# Reshaping a minibinder against cyclin D1

Let's begin on the surface our binder covers: a mostly helical face of the N-terminal cyclin domain of human G1/S-specific cyclin-D1. One helix displays a hydrophobic strip leading to a cluster of glutamates, with a second helix and a polar loop alongside.

Here is the target: LRAMLKAEETCAPSVSYFKCVQKEVLPSMRKIVATWMLEVCEEQKCEEEVFPLAMNYLDRFLSLEPVKKSRLQLLGATCMFVASKMKETIPLTAEKLCIYTDNSIRPEELLQMELLLVNKLKWNL

And here is the starting minibinder, 64 residues long: NELRRYVREIKKLVKNGGPKRDVLKVLNKFMRAALEYGDDDDDEEEFDRLLDEVRDALREFRRR

Structure prediction before any mutation:
Amino acid sequence: LRAMLKAEETCAPSVSYFKCVQKEVLPSMRKIVATWMLEVCEEQKCEEEVFPLAMNYLDRFLSLEPVKKSRLQLLGATCMFVASKMKETIPLTAEKLCIYTDNSIRPEELLQMELLLVNKLKWNL
Amino acid sequence: NELRRYVREIKKLVKNGGPKRDVLKVLNKFMRAALEYGDDDDDEEEFDRLLDEVRDALREFRRR
Repeated sequence: LRAMLKAEETCAPSVSYFKCVQKEVLPSMRKIVATWMLEVCEEQKCEEEVFPLAMNYLDRFLSLEPVKKSRLQLLGATCMFVASKMKETIPLTAEKLCIYTDNSIRPEELLQMELLLVNKLKWNL
Repeated sequence: NELRRYVREIKKLVKNGGPKRDVLKVLNKFMRAALEYGDDDDDEEEFDRLLDEVRDALREFRRR
């Protein structure tokens, strides 16, 4: 019961975090990043579960942590990285994800954000 | 302006059957520019319109 209640809290409606947690991230920015995430998942032919799971991670993290709009793509890429590792036999690599950012993100940045994401979600993946 | 230019470029690449990699590169540019502009309510509505156009083009492209 406690674990279920905690999961519900971390999956709280994403709309409220635009007002209560985030200072720079707007609904249109989420939509834009989600659009890019979907296209990457489609191009890489990820398992169908990867995109919705990555969005779940994104919304949960945004509910907990203020994020600079300049780092929103990095967060999105990291969510796909983790979701892919959870759902796919041959997961996306950090290097491949960086290529999809047109190399605006280095692999070490992705790995560092992964640790922060997993820690904030308390390994409830 | 800059965002509309990227939208036109994406639509042109989709129409001409350009490489998906090139479409994604322009999408990256569109996204970065849109994240820079997202401070104004009027900008928010325009971004939603432009984003819908991009998403429509991308759906058409994915059907191969």

Every structure is predicted, and every outcome is computed from it rather than measured.

The binder's second helix lays L24, L27, M31 and L35 along the target, from E43 past W36 to M29. Its third helix adds salt bridges to target K31 and E39. We compare each mutant with the current lead, at first this starting design.

## G38F/L58T

Binder G38, in a loop, grazes target L26 and M29, while L58, on the third helix, rests against target E39. The predicted effect is neutral. F38 only brushes target M29 and K69, and T58 still meets E39, so perhaps neither buries much new surface.

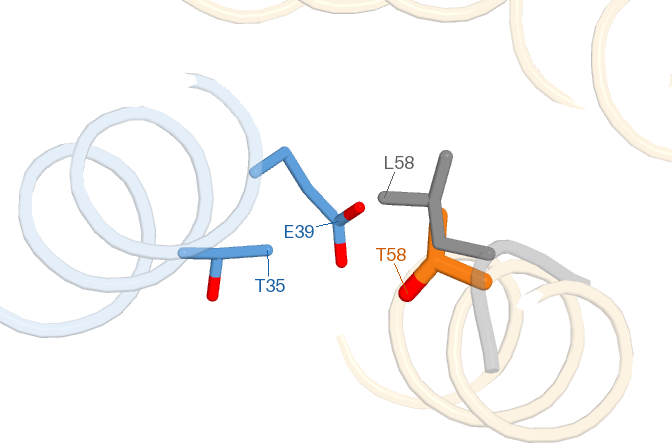
L58T beside target T35 and E39, with the old side chain gray, the new one orange and target residues blue. Dashes in these pictures mark polar contacts in a single prediction; only those that persist from model to model count as bonds in the text.

## L24R/R32S

On the second helix, L24 lies against target E39, E43 and Y100, and R32 skims the target's D102 loop. The score hardly moves. R24 keeps Y100 and bonds to target D102 and the I99 backbone, while S32 has no steady partner. Leaving the glutamates may offset those gains.

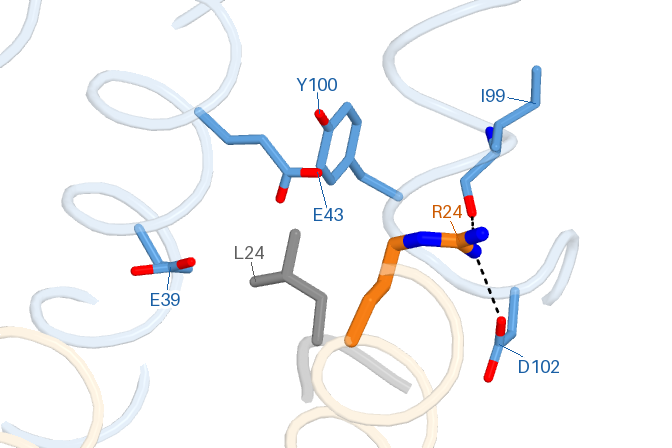
L24R with target E39, E43, I99, Y100 and D102.

## M31Y/G38M

Binder M31 nestles among target I32, V33, W36 and Q73, whereas G38 scarcely reaches the surface. The modelled interface deteriorates. The binder shifts, with Y31 now against target T35, W36 and E39, and M38 against I32. Tyrosine may fit methionine's niche poorly, though we cannot separate the substitutions.

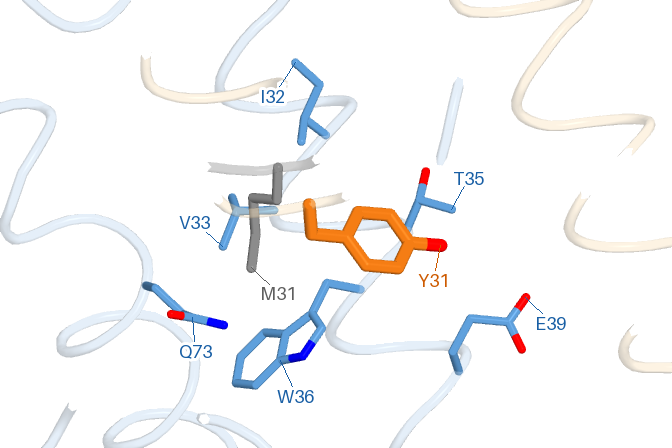
M31Y with target I32, V33, T35, W36, E39 and Q73.

## R32H/L58F

Recall that binder R32 skims target T101, D102 and S104, and L58 leans on target E39. This mutant is superior by the score and becomes the current lead. H32 hydrogen-bonds to target Q73, and F58 stays against E39. The new bond, the broader ring or both could be responsible.

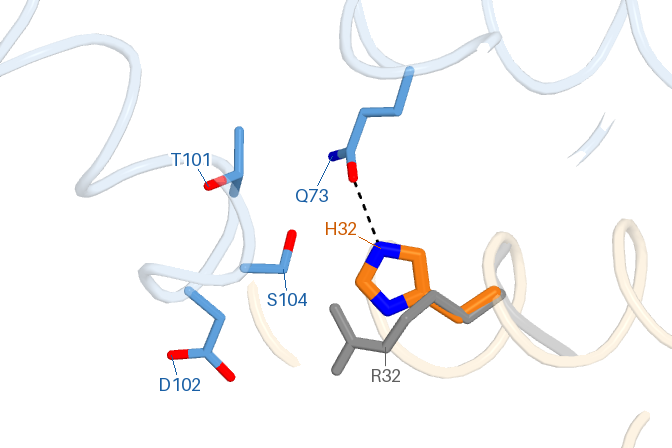
R32H with target Q73, T101, D102 and S104.

## N1S/L24I

The binder's terminal N1 has no steady partner, and L24 touches target E39, E43 and Y100. The predicted effect is positive, so we carry both forward. S1 remains free, while I24 keeps leucine's neighbours and adds target V40. Isoleucine's branching plausibly suits this spot, although it is not tested alone.

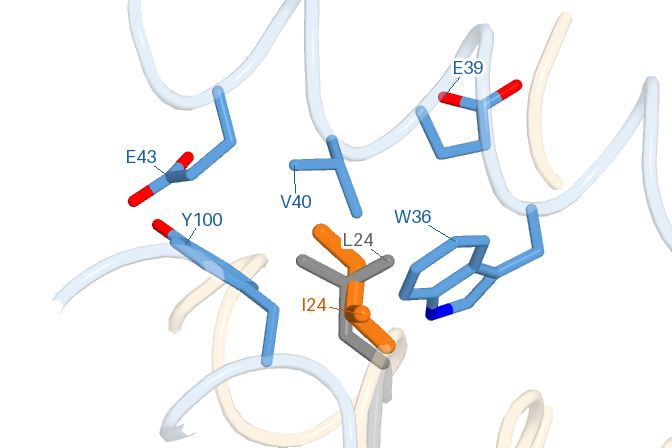
L24I with target W36, E39, V40, E43 and Y100.

## D39M/F58R

Binder loop residue D39 forms a salt bridge with target K69, and F58 covers target E39. The modelled interface holds level, and the current lead stands. M39 reaches target I32, while R58 meets target L38 and pairs with E42. These exchanges seem to cancel.

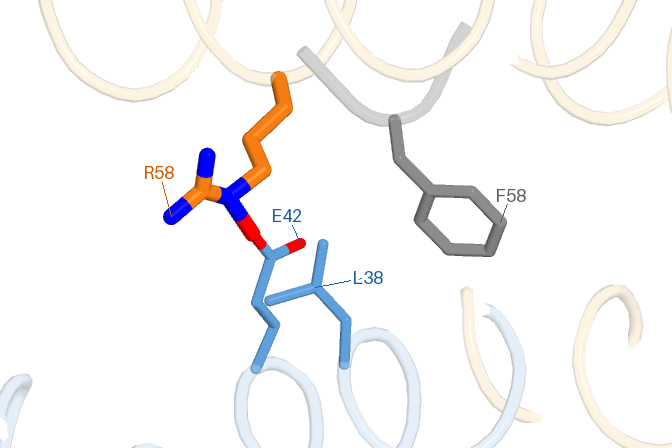
F58R with target L38 and E42, the old binder overlaid on the new pose.

## M31L/L35F

Binder M31 sits by target I32, V33, W36 and Q73; a turn along, L35 touches target M29 and bonds through its backbone to K69. The mutant is inferior by the score. L31 loses Q73, while F35 spreads onto target I32, V33 and L72. Farther away, binder K20 loses its salt bridge to target E39, so gains at one end of the helix may unsettle the other.

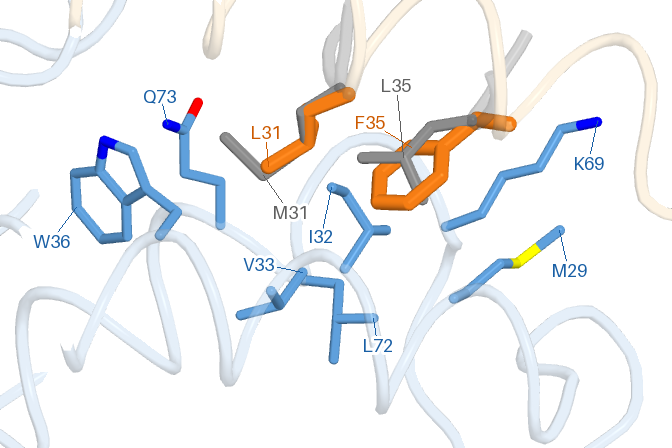
M31L/L35F with target M29, I32, V33, W36, K69, L72 and Q73.

## K20H

Early in the second helix, K20 lies against target E39 and E43, forming a salt bridge with the former. The modelled interface improves slightly, and we keep the substitution. H20 hydrogen-bonds to both glutamates and also touches target E42. A compact polar ring may suit this acidic cluster a little better than flexible lysine.

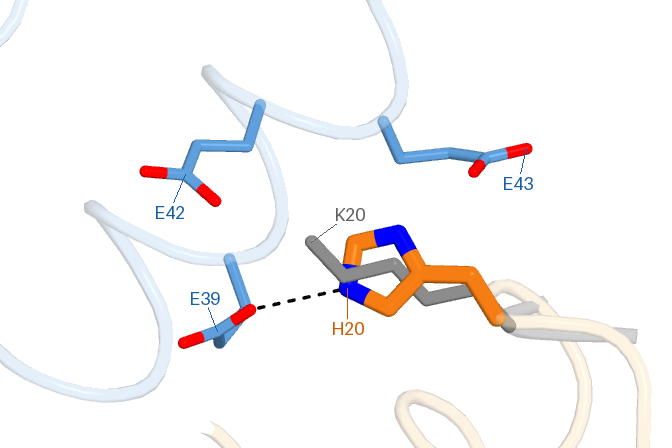
K20H with target E39, E42 and E43.

## E44N

On the third helix, E44 touches target L26 and hydrogen-bonds to S28. The score is essentially unchanged, so E44 stays. N44 makes no lasting contact, and salt bridges elsewhere come and go. This edge contact appears dispensable.

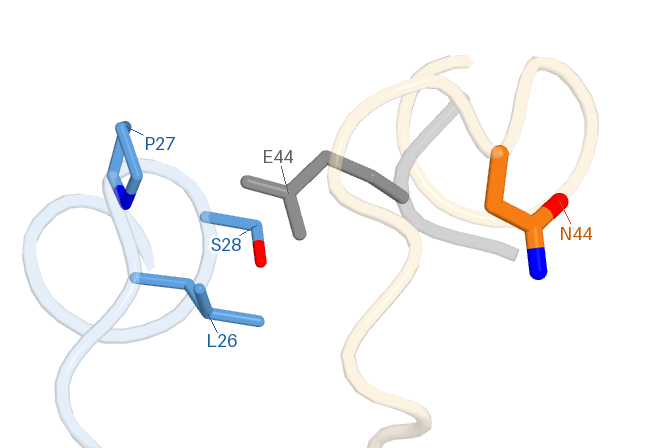
E44N with target L26, P27 and S28.

## N28Y/E44W

Midway along the second helix, N28 hydrogen-bonds to target W36, Q73 and D102; binder E44 meets target L26 and S28. The predicted effect is negative. Y28 lies against W36 and bonds to target S104 and, through its backbone, Q73, while W44 only grazes its neighbours. Losing asparagine's network is a plausible cost, but W44 may contribute too.

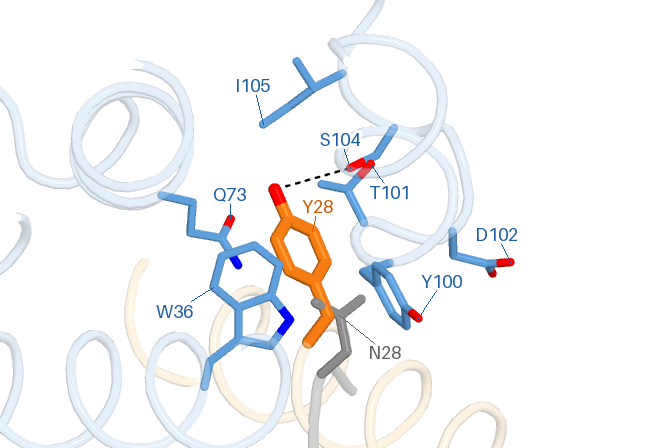
N28Y with target W36, Q73, T101, D102 and S104.

## M31L/D56A

Binder M31 occupies its niche beside target W36, while D56, on the third helix, has no steady partner. The modelled interface is comparable, and neither substitution is kept. L31 retains target I32, V33, W36 and Q73, and A56 remains unengaged. Leucine seems an adequate replacement for methionine here.

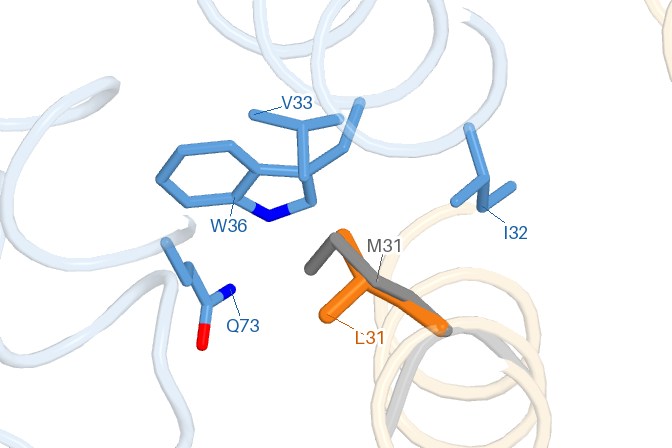
M31L with target I32, V33, W36 and Q73.

## M31L/G38L

Now the same substitution at binder M31 accompanies one at G38, which brushes target L26, M29 and K69. The modelled interface improves, and both enter the current lead. L31 preserves the niche contacts, while L38 settles against M29 and bonds through its backbone to K69. The previous mutant hints that this loop contact matters, though G38L is never tested alone.

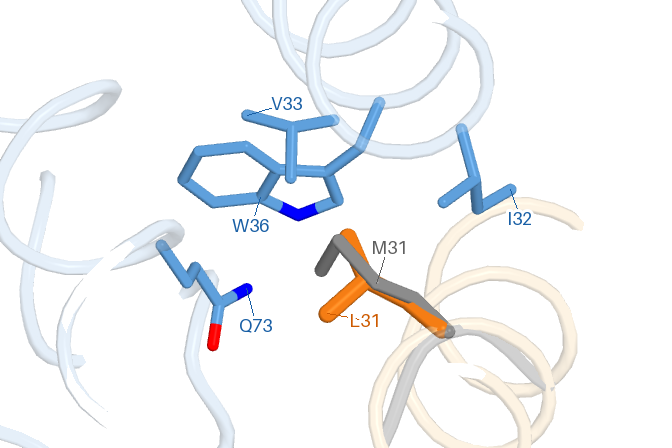
M31L among target I32, V33, W36 and Q73.

## R4A/K25R

Binder R4, on the first helix, has no stable target contact, and K25, on the second, just reaches target D102. The predicted effect is negligible, so we keep neither. A4 and R25 behave like their predecessors, probably because both positions are peripheral.

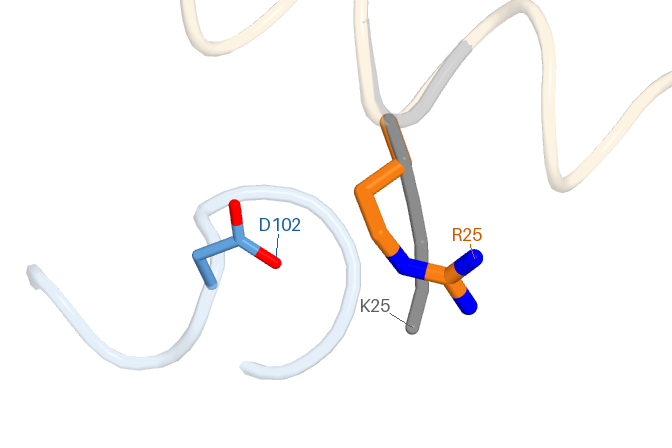
K25R with target D102.

## E44N/D48S

Binder E44 and D48, a turn apart, both hydrogen-bond to target S28, and D48 also pairs with target K31. The mutant ties with the current lead, which stays. Neither N44 nor S48 holds a steady contact. Such polar bonds may add little because water competes for them, or binder D42's new contact with target P27 may compensate.

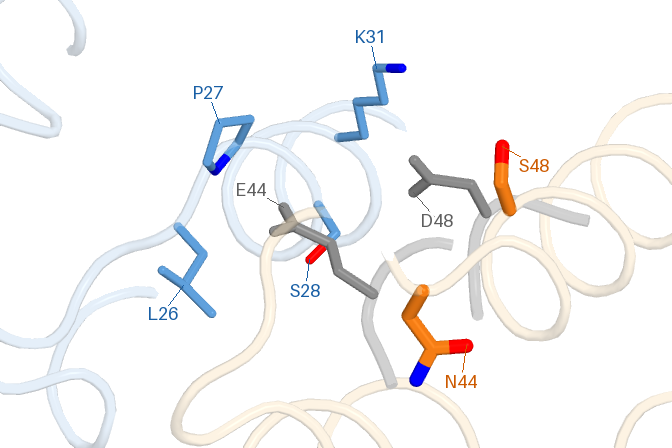
E44N/D48S with target L26, P27, S28 and K31.

## L35F

We return to binder L35, beside target M29 and K69, now with H20, L31 and L38 in place. The score stays about the same, and leucine remains. F35 adds target V33 and L72, but binder E36 loses its backbone bond to K69. The extra coverage may merely balance that loss.

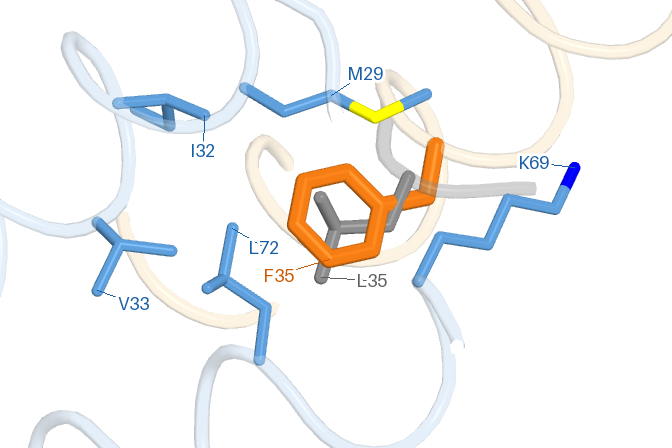
L35F with target M29, I32, V33, K69 and L72.

## L27N/F30Y

On the second helix, L27 lies across target T35, W36 and E39, and F30 touches target I32. The modelled interface neither improves nor deteriorates, so the current lead stands. Y30 keeps I32, and N27 hydrogen-bonds to E39 as binder H20 lets go of it. The contacts don't explain why losing leucine costs so little.

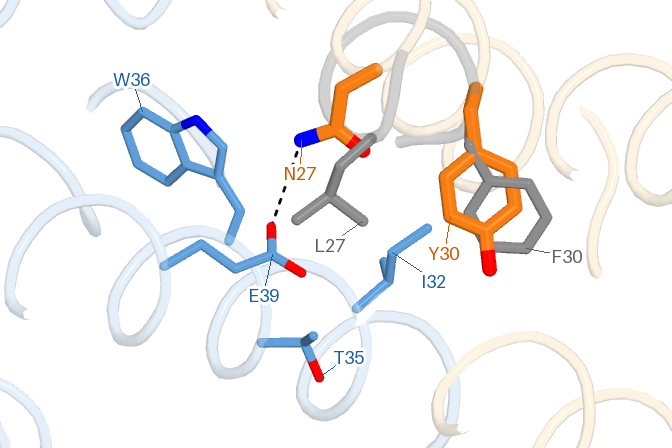
L27N/F30Y with target I32, T35, W36 and E39.

## N28R/L31Y

Binder N28 bonds to target Q73, D102 and the T101 backbone, while L31 fills the niche by target V33. The predicted effect is strongly negative. The binder shifts: R28 moves to target I99, Y100 and D102, and Y31 to T35, W36 and E39. Both Y31 mutants shift, suggesting that the ring fits poorly, although R28 may share the blame.

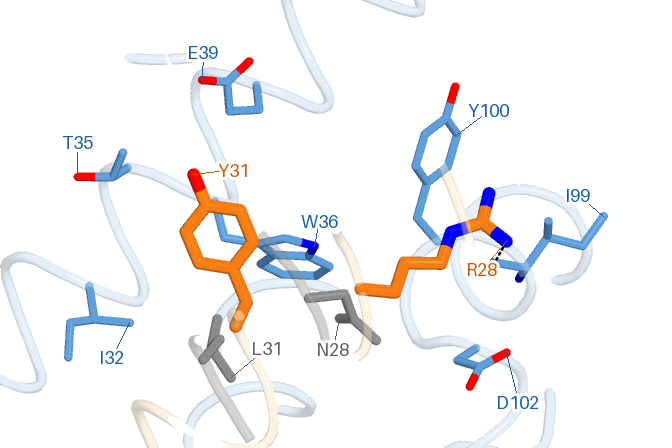
N28R/L31Y with target I32, T35, W36, E39, I99, Y100 and D102.

## N1S/K20H/L24I/M31L/R32H/G38L/L58F

These retained substitutions make our best design, which is far superior to the start by the score and has a confidently predicted interface.

Here is its sequence: SELRRYVREIKKLVKNGGPHRDVIKVLNKFLHAALEYLDDDDDEEEFDRLLDEVRDAFREFRRR

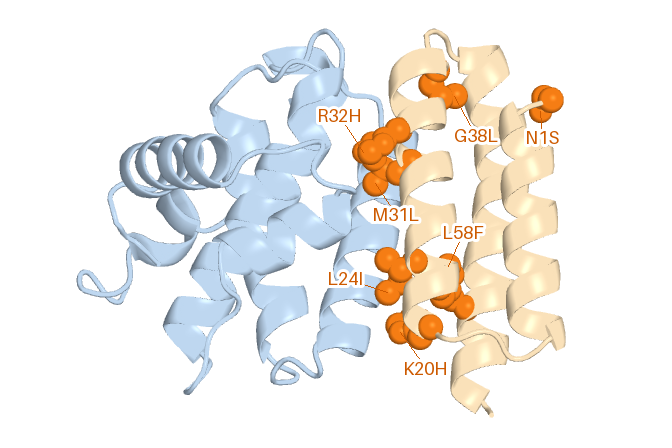
The final complex, target pale blue and binder pale orange, with side chains that differ from the start as orange spheres.

So what does this target want? The predictions favor a binder whose second helix carries the interface with aliphatic side chains: I24 beside target V40, leucine or methionine at 31 beside target V33 and W36, and L35 with loop residue L38 over target M29. Around these, they favor compact hydrogen-bonding groups: H20 at the target's glutamates, and N28 and H32 at target Q73. On the third helix, F58 covers target E39. Among the retained substitutions, only K20H is tested alone, so the other preferences are less certain.

The predictions tolerate changes at binder 27 and 30, and smaller polar residues at 44 and 48. They argue against tyrosine at binder 31 and bulky replacements for N28, with the caution that each appears only alongside another substitution.